Designing a nanobody against a bacterial monooxygenase

A helix-borne tyrosine stands out at this site on a bacterial monooxygenase, where hydrophobic side chains from helices and strands lie among polar and charged ones. All structures and binding outcomes here are computer predictions, not measurements.

Target sequence: MNNHLFIIARIFPKTEFFAQAKQAILSIVPNTLEEEGCLQFAVHEDGKCLFLYEEWRSQEDLEKHYTMPYIAPIFEAYKEWLKEPVEINKLERLV

Starting nanobody: QLQLQESGPGLVKPSETLSLTCTVSGGSISPILKLWSWIRQPPGKGLEWIGHIYLLGGTKYNPSLENRVTISVDTSKNQFSLKLSSVTAADTAVYYCARGDILDWPSLVYDYRGQGTLVTVSS

In silico complex, binder last:
Amino acid sequence: MNNHLFIIARIFPKTEFFAQAKQAILSIVPNTLEEEGCLQFAVHEDGKCLFLYEEWRSQEDLEKHYTMPYIAPIFEAYKEWLKEPVEINKLERLV
Amino acid sequence: QLQLQESGPGLVKPSETLSLTCTVSGGSISPILKLWSWIRQPPGKGLEWIGHIYLLGGTKYNPSLENRVTISVDTSKNQFSLKLSSVTAADTAVYYCARGDILDWPSLVYDYRGQGTLVTVSS
Repeated sequence: MNNHLFIIARIFPKTEFFAQAKQAILSIVPNTLEEEGCLQFAVHEDGKCLFLYEEWRSQEDLEKHYTMPYIAPIFEAYKEWLKEPVEINKLERLV
Repeated sequence: QLQLQESGPGLVKPSETLSLTCTVSGGSISPILKLWSWIRQPPGKGLEWIGHIYLLGGTKYNPSLENRVTISVDTSKNQFSLKLSSVTAADTAVYYCARGDILDWPSLVYDYRGQGTLVTVSS
């Protein structure tokens, strides 16, 4: 039975901070993909929202990811940059 | 083992603000995926979800209460709090703080819950 964790995170920047929020996420992608527990980390956008589709070995590995030093500056900036809180949804993979 | 304990006045006058604090011990409030929640049970009724907060500053509130509710967190004290403004007798209930996980949302699942504190709204 596959116990991998699949999530989608949706990030809602204020219009004036969209480019900065996008750049911050893109800047951490290489470090994130090197994490042993990260199996997939795909970033999409529609011009108003950033969508992060993620696959992790476990919830523990996702929680470890959030403690990494390259993440803290992003969370701090989000206090100013986001118009809405980050939404995270757990997914079940169908195919 | 993580424990949650509610504290605050048990009697609140109508039109005033109900204020409760949940103290977390035996564990940290800092894990980012946890939902720090307030629920209540009015006399003779079922449990009602009031709202929750997680450490990215995200709050969600029951729509029936949202214009009167504020939930906040103080990580330095390992505490989170509830303020419910403009209370009436209908707000008399046992209030519980509880921990959920954002990955279970929108299902209201809690792995730890306080023992509850009765708040009576009365003159």

Numbering runs sequentially along each chain, not by an antibody scheme. The tyrosine is target Y66, and the binder meets it through CDR1. Each design edits the binder and is compared with the reference, the best design so far.

What does L55A do to CDR2, where the leucine has no lasting contact with the target?

Prediction: The edit is computed to be unfavorable and is dropped. No reliable binding geometry emerges, and the contacts do not explain the loss.

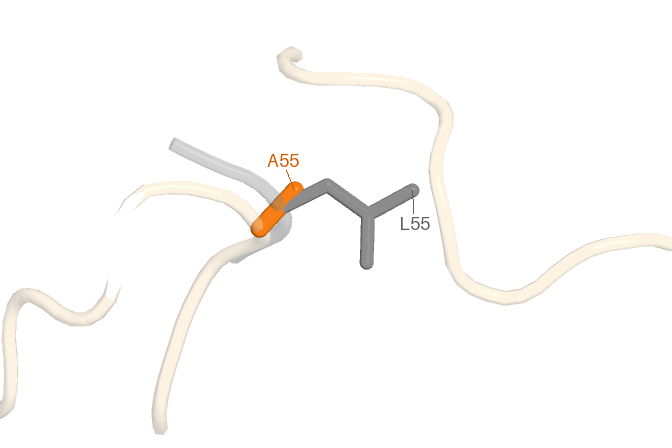
L55A has no target residue near enough to draw; close-ups show old side chains in gray, new ones in orange and target residues in blue. Only one of the repeated predictions is pictured each time, with dashes for its possible hydrogen bonds; the text counts only contacts that most of the models share.

What about Y54M+G57V+L103D? Binder Y54 and G57 graze target V86 and P85 respectively, while L103 in CDR3 rests against target L5, Q59 and K90.

Prediction: Predicted affinity falls sharply, and the reference stands. The complex cannot be modelled with confidence. A carboxylate beside hydrophobic target L5 is plausibly costly, but the three edits cannot be separated.

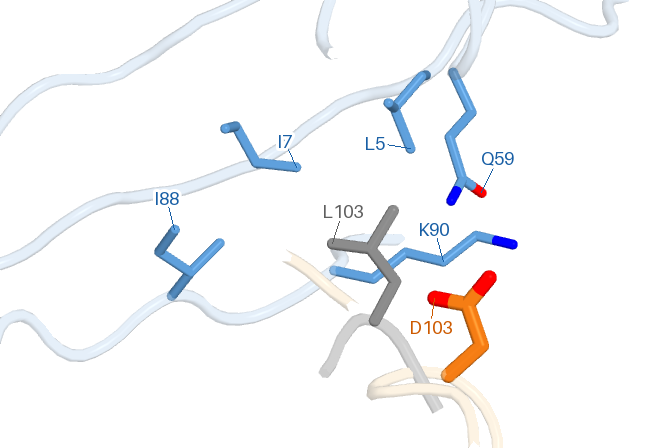
L103D is laid onto the earlier pose beside target L5, I7, Q59, I88 and K90.

And Y54D alone, replacing the ring that brushes target V86 with a small acid?

Prediction: The edit is predicted to be beneficial and enters the reference. D54 has no steady partner, but binder L56 gains target I88. Removing the ring may let CDR2 settle differently, or the charge itself may matter.

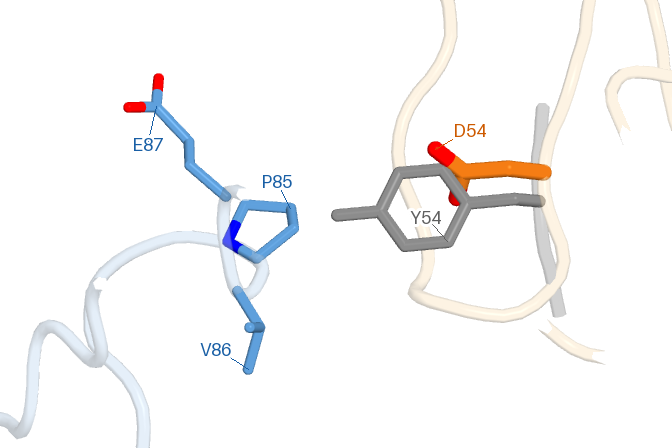
Y54D is shown with target P85, V86 and E87.

What happens when G57V adds a side chain where CDR2 skims target P85?

Prediction: Predicted affinity decreases, so glycine stays. V57 meets target V86 and binder L56 reaches Y66, but binder I32, L56 and L103 lose target F75, I88 and K90 respectively. The added bulk seems to displace existing packing.

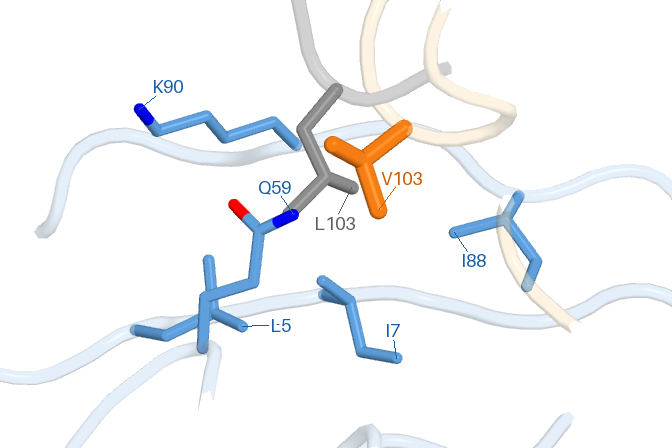
L103V is shown with target L5, I7, Q59, I88 and K90.

That last design, G57V, is made from the same reference as one tried just before it: how does L103V fare, shortening the side chain that lies against target L5, Q59 and K90?

Prediction: It is computed to be strongly unfavorable, gives no dependable pose and is discarded. Valine is still hydrophobic, so leucine's reach and shape probably matter.

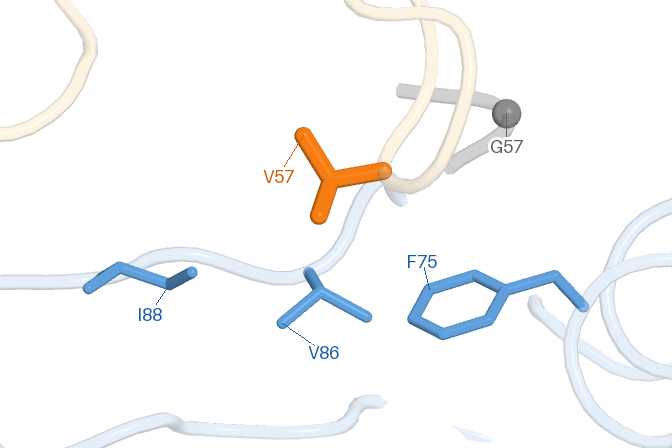
G57V is shown with target F75, V86 and I88, the old binder laid onto the new pose.

In CDR1, L33 sits against target L62, E63 and Y66. What follows from L33F?

Prediction: Predicted affinity falls steeply, and leucine is retained. The binder finds no convincing placement, perhaps because a rigid ring fits poorly against this helix.

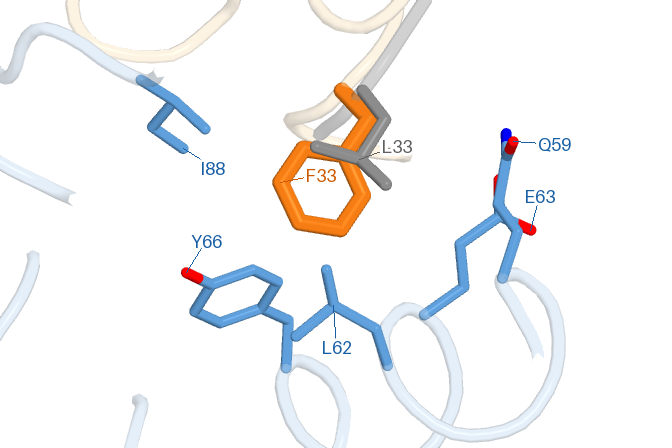
L33F is shown with target Q59, L62, E63, Y66 and I88.

Next door, binder I32 contacts target Y66 and F75. How does I32F fare?

Prediction: Predicted affinity rises, and F32 is carried forward. It keeps both aromatic partners and adds target V86, suggesting that the ring fills this hydrophobic patch better. Binder L56 trades target I88 for K79, binder I102 picks up I88, and binder K60 forms a salt bridge with target E87. Binder L103 loses target K90.

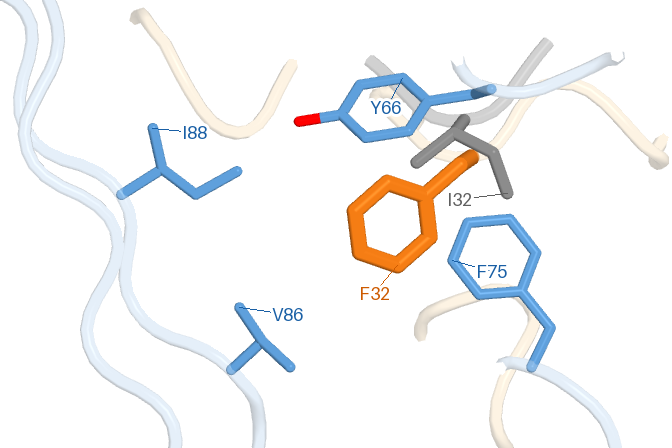
I32F is shown with target Y66, F75, V86 and I88.

Binder L103 now touches target L5, Q59 and I88. What does L103H do there?

Prediction: It is predicted to be highly deleterious and is set aside. No trustworthy pose results; a polar ring probably suits these largely nonpolar neighbors poorly.

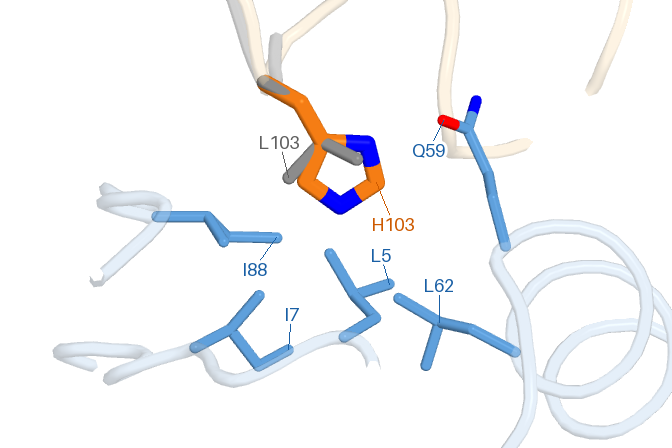
L103H is laid onto the earlier pose beside target L5, I7, Q59, L62 and I88.

What if L103F offers those same three neighbors a nonpolar ring?

Prediction: Predicted affinity decreases greatly, so leucine remains. F103 adds target I7 and K90, and binder L56 regains I88. However, binder F32 loses target V86, L56 loses target K79, and the K60 salt bridge breaks. Accommodating the ring apparently costs more elsewhere than it earns locally.

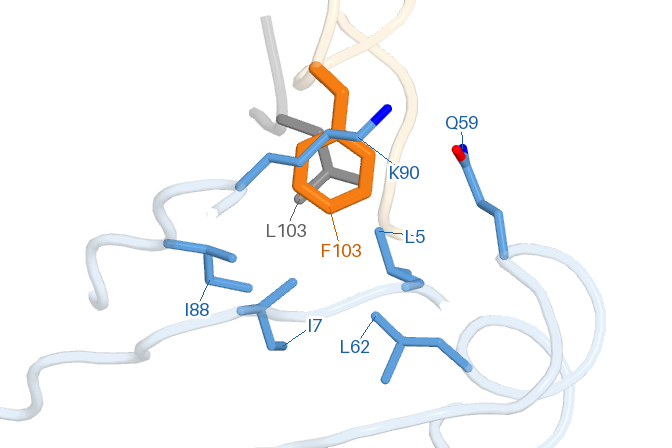
L103F is shown with target L5, I7, Q59, L62, I88 and K90.

How about L55A+D101N+V109I? Binder L55 now grazes target K79, D101 hydrogen-bonds to target Q59 near the like-charged E63, and V109 has no steady partner.

Prediction: The combination is computed to be favorable and becomes the reference. A55 still grazes K79, N101 only brushes Q59, I109 remains unengaged, and binder L103 loses target L5. Relief of repulsion from E63 is a reasonable guess, but no single edit can take the credit, and L55A alone is unfavorable in the starting design.

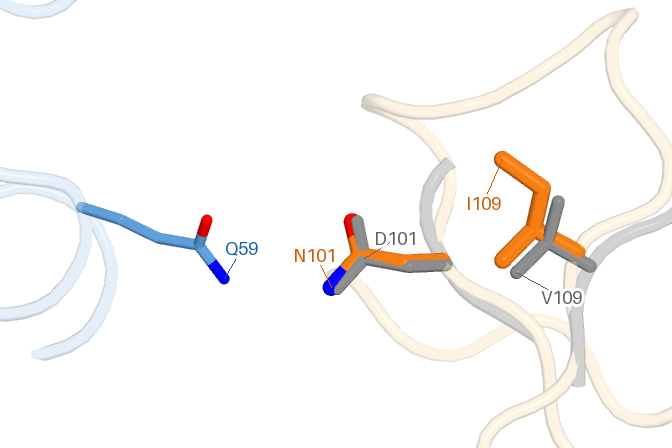
D101N and V109I are shown with target Q59.

What comes of S30I+F32G+N101S? Binder S30 has no stable contact, F32 lies against target Y66, F75 and V86, and N101 brushes target Q59.

Prediction: Predicted affinity falls a long way, and none of the edits is kept. G32 only skims target E63 and Y66, while I30 and S101 engage nothing steadily. Binder K34 gains a salt bridge to E63 and L103 recovers target L5. Losing the ring is the likeliest cause, though it is not isolated.

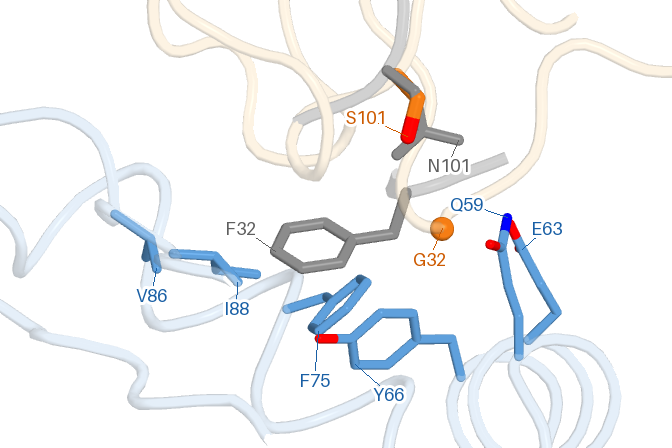
F32G and N101S are shown with target Q59, E63, Y66, F75, V86 and I88.

Binder K60 pairs with target E87. What is the effect of K60H?

Prediction: The edit is predicted to be neutral, and the reference keeps lysine. H60 leans on target P85 instead, so either the salt bridge contributes little or the new contact compensates.

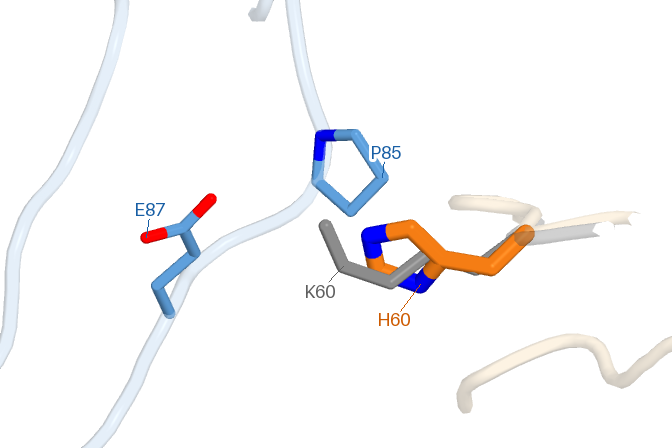
K60H is shown with target P85 and E87.

Binder D54 now lightly touches target P85 and V86. Where does D54T lead?

Prediction: It is computed to be very unfavorable, so aspartate stays. T54 has no lasting contact, while binder K34 pairs with target E63 and L103 regains target L5. These contacts do not account for the loss. Since aspartate outperforms both tyrosine and threonine, its charge or its influence on loop shape may matter.

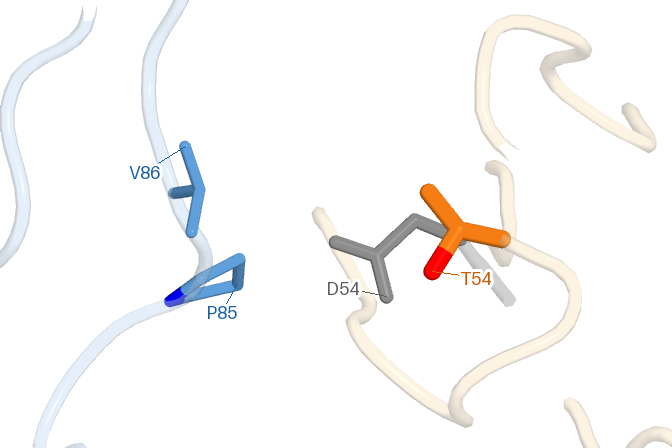
D54T is shown with target P85 and V86.

With binder L103 now resting only on target Q59, what does L103Y bring?

Prediction: Predicted affinity decreases, and the reference is unchanged. Y103 hydrogen-bonds to Q59 and lies against it and target I88, N89 and K90, while binder F32 gains I88. The extra contacts leave the result unexplained, though leucine's shape may simply fit better than a ring.

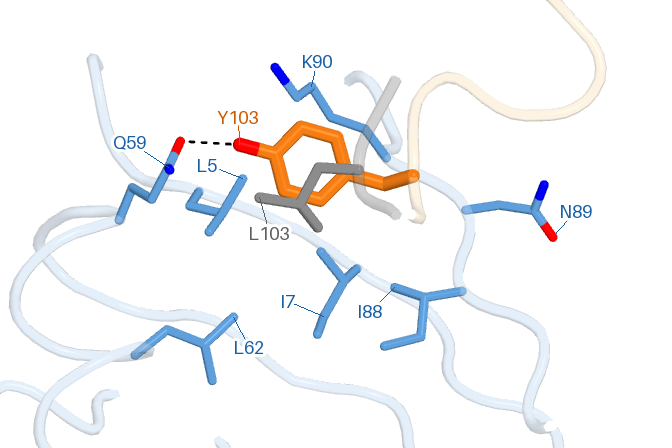
L103Y is shown with target L5, I7, Q59, L62, I88, N89 and K90.

What of S107K, which puts a charge at a CDR3 position with no steady target contact?

Prediction: Predicted affinity is essentially unchanged, and the edit is not adopted. The lysine also finds no partner, which probably explains the indifference.

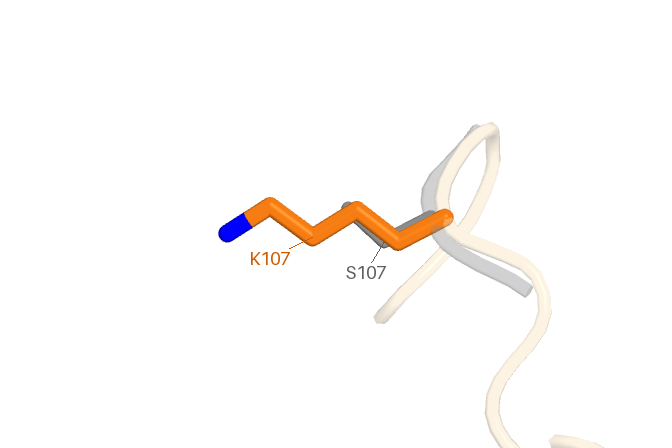
S107K is shown with no target residue close enough to draw.

Binder L33 now contacts target E63 and Y66. How does L33W compare?

Prediction: The edit is predicted to be deleterious and is left out. W33 keeps both partners, hydrogen-bonds to E63 and adds target T67, while binder L103 gains target L62. These gains do not explain the outcome; as with phenylalanine, a large ring may sit awkwardly against the helix.

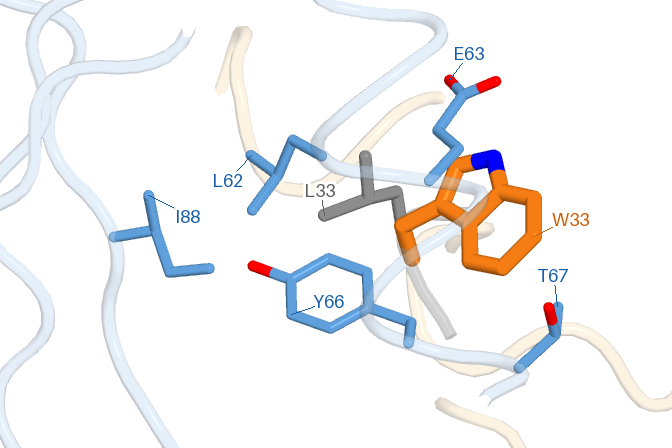
L33W is shown with target L62, E63, Y66, T67 and I88.

The best design overall is I32F+Y54D+L55A+D101N+V109I. Its predicted binding is far better than that of the start, and its interface is modelled with moderate confidence.

Final nanobody: QLQLQESGPGLVKPSETLSLTCTVSGGSISPFLKLWSWIRQPPGKGLEWIGHIDALGGTKYNPSLENRVTISVDTSKNQFSLKLSSVTAADTAVYYCARGNILDWPSLIYDYRGQGTLVTVSS

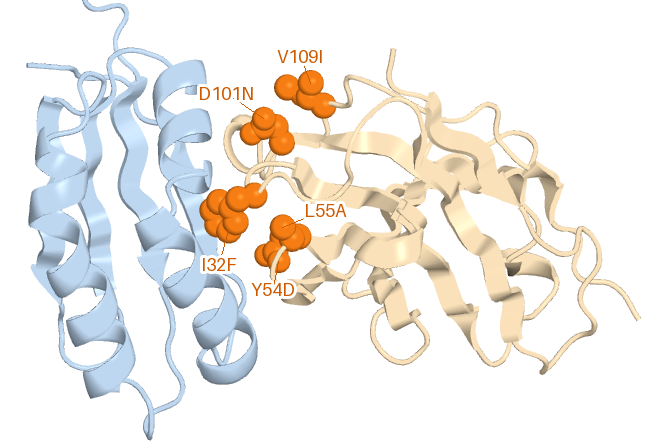
The final complex shows the target in pale blue and the binder in pale orange, with side chains that differ from the start as orange spheres.

What, then, does this target want from a binder? The predictions favor well-fitted hydrophobic side chains on all three loops: F32 against target Y66, F75 and V86; L33 against target E63 and Y66; L56 against target F75 and K79; and I102 and L103 against target I88 and Q59 respectively. Around these they favor aspartate at binder position 54, glycine at 57 and, less certainly, neutral asparagine at 101. Binder K60 pairs with target E87, though histidine does about as well.

The predictions argue against aromatic rings at binder positions 33 and 103, against shorter or polar residues at 103, and probably against stripping the side chain from 32. A larger residue can touch more of this target and still lower predicted affinity.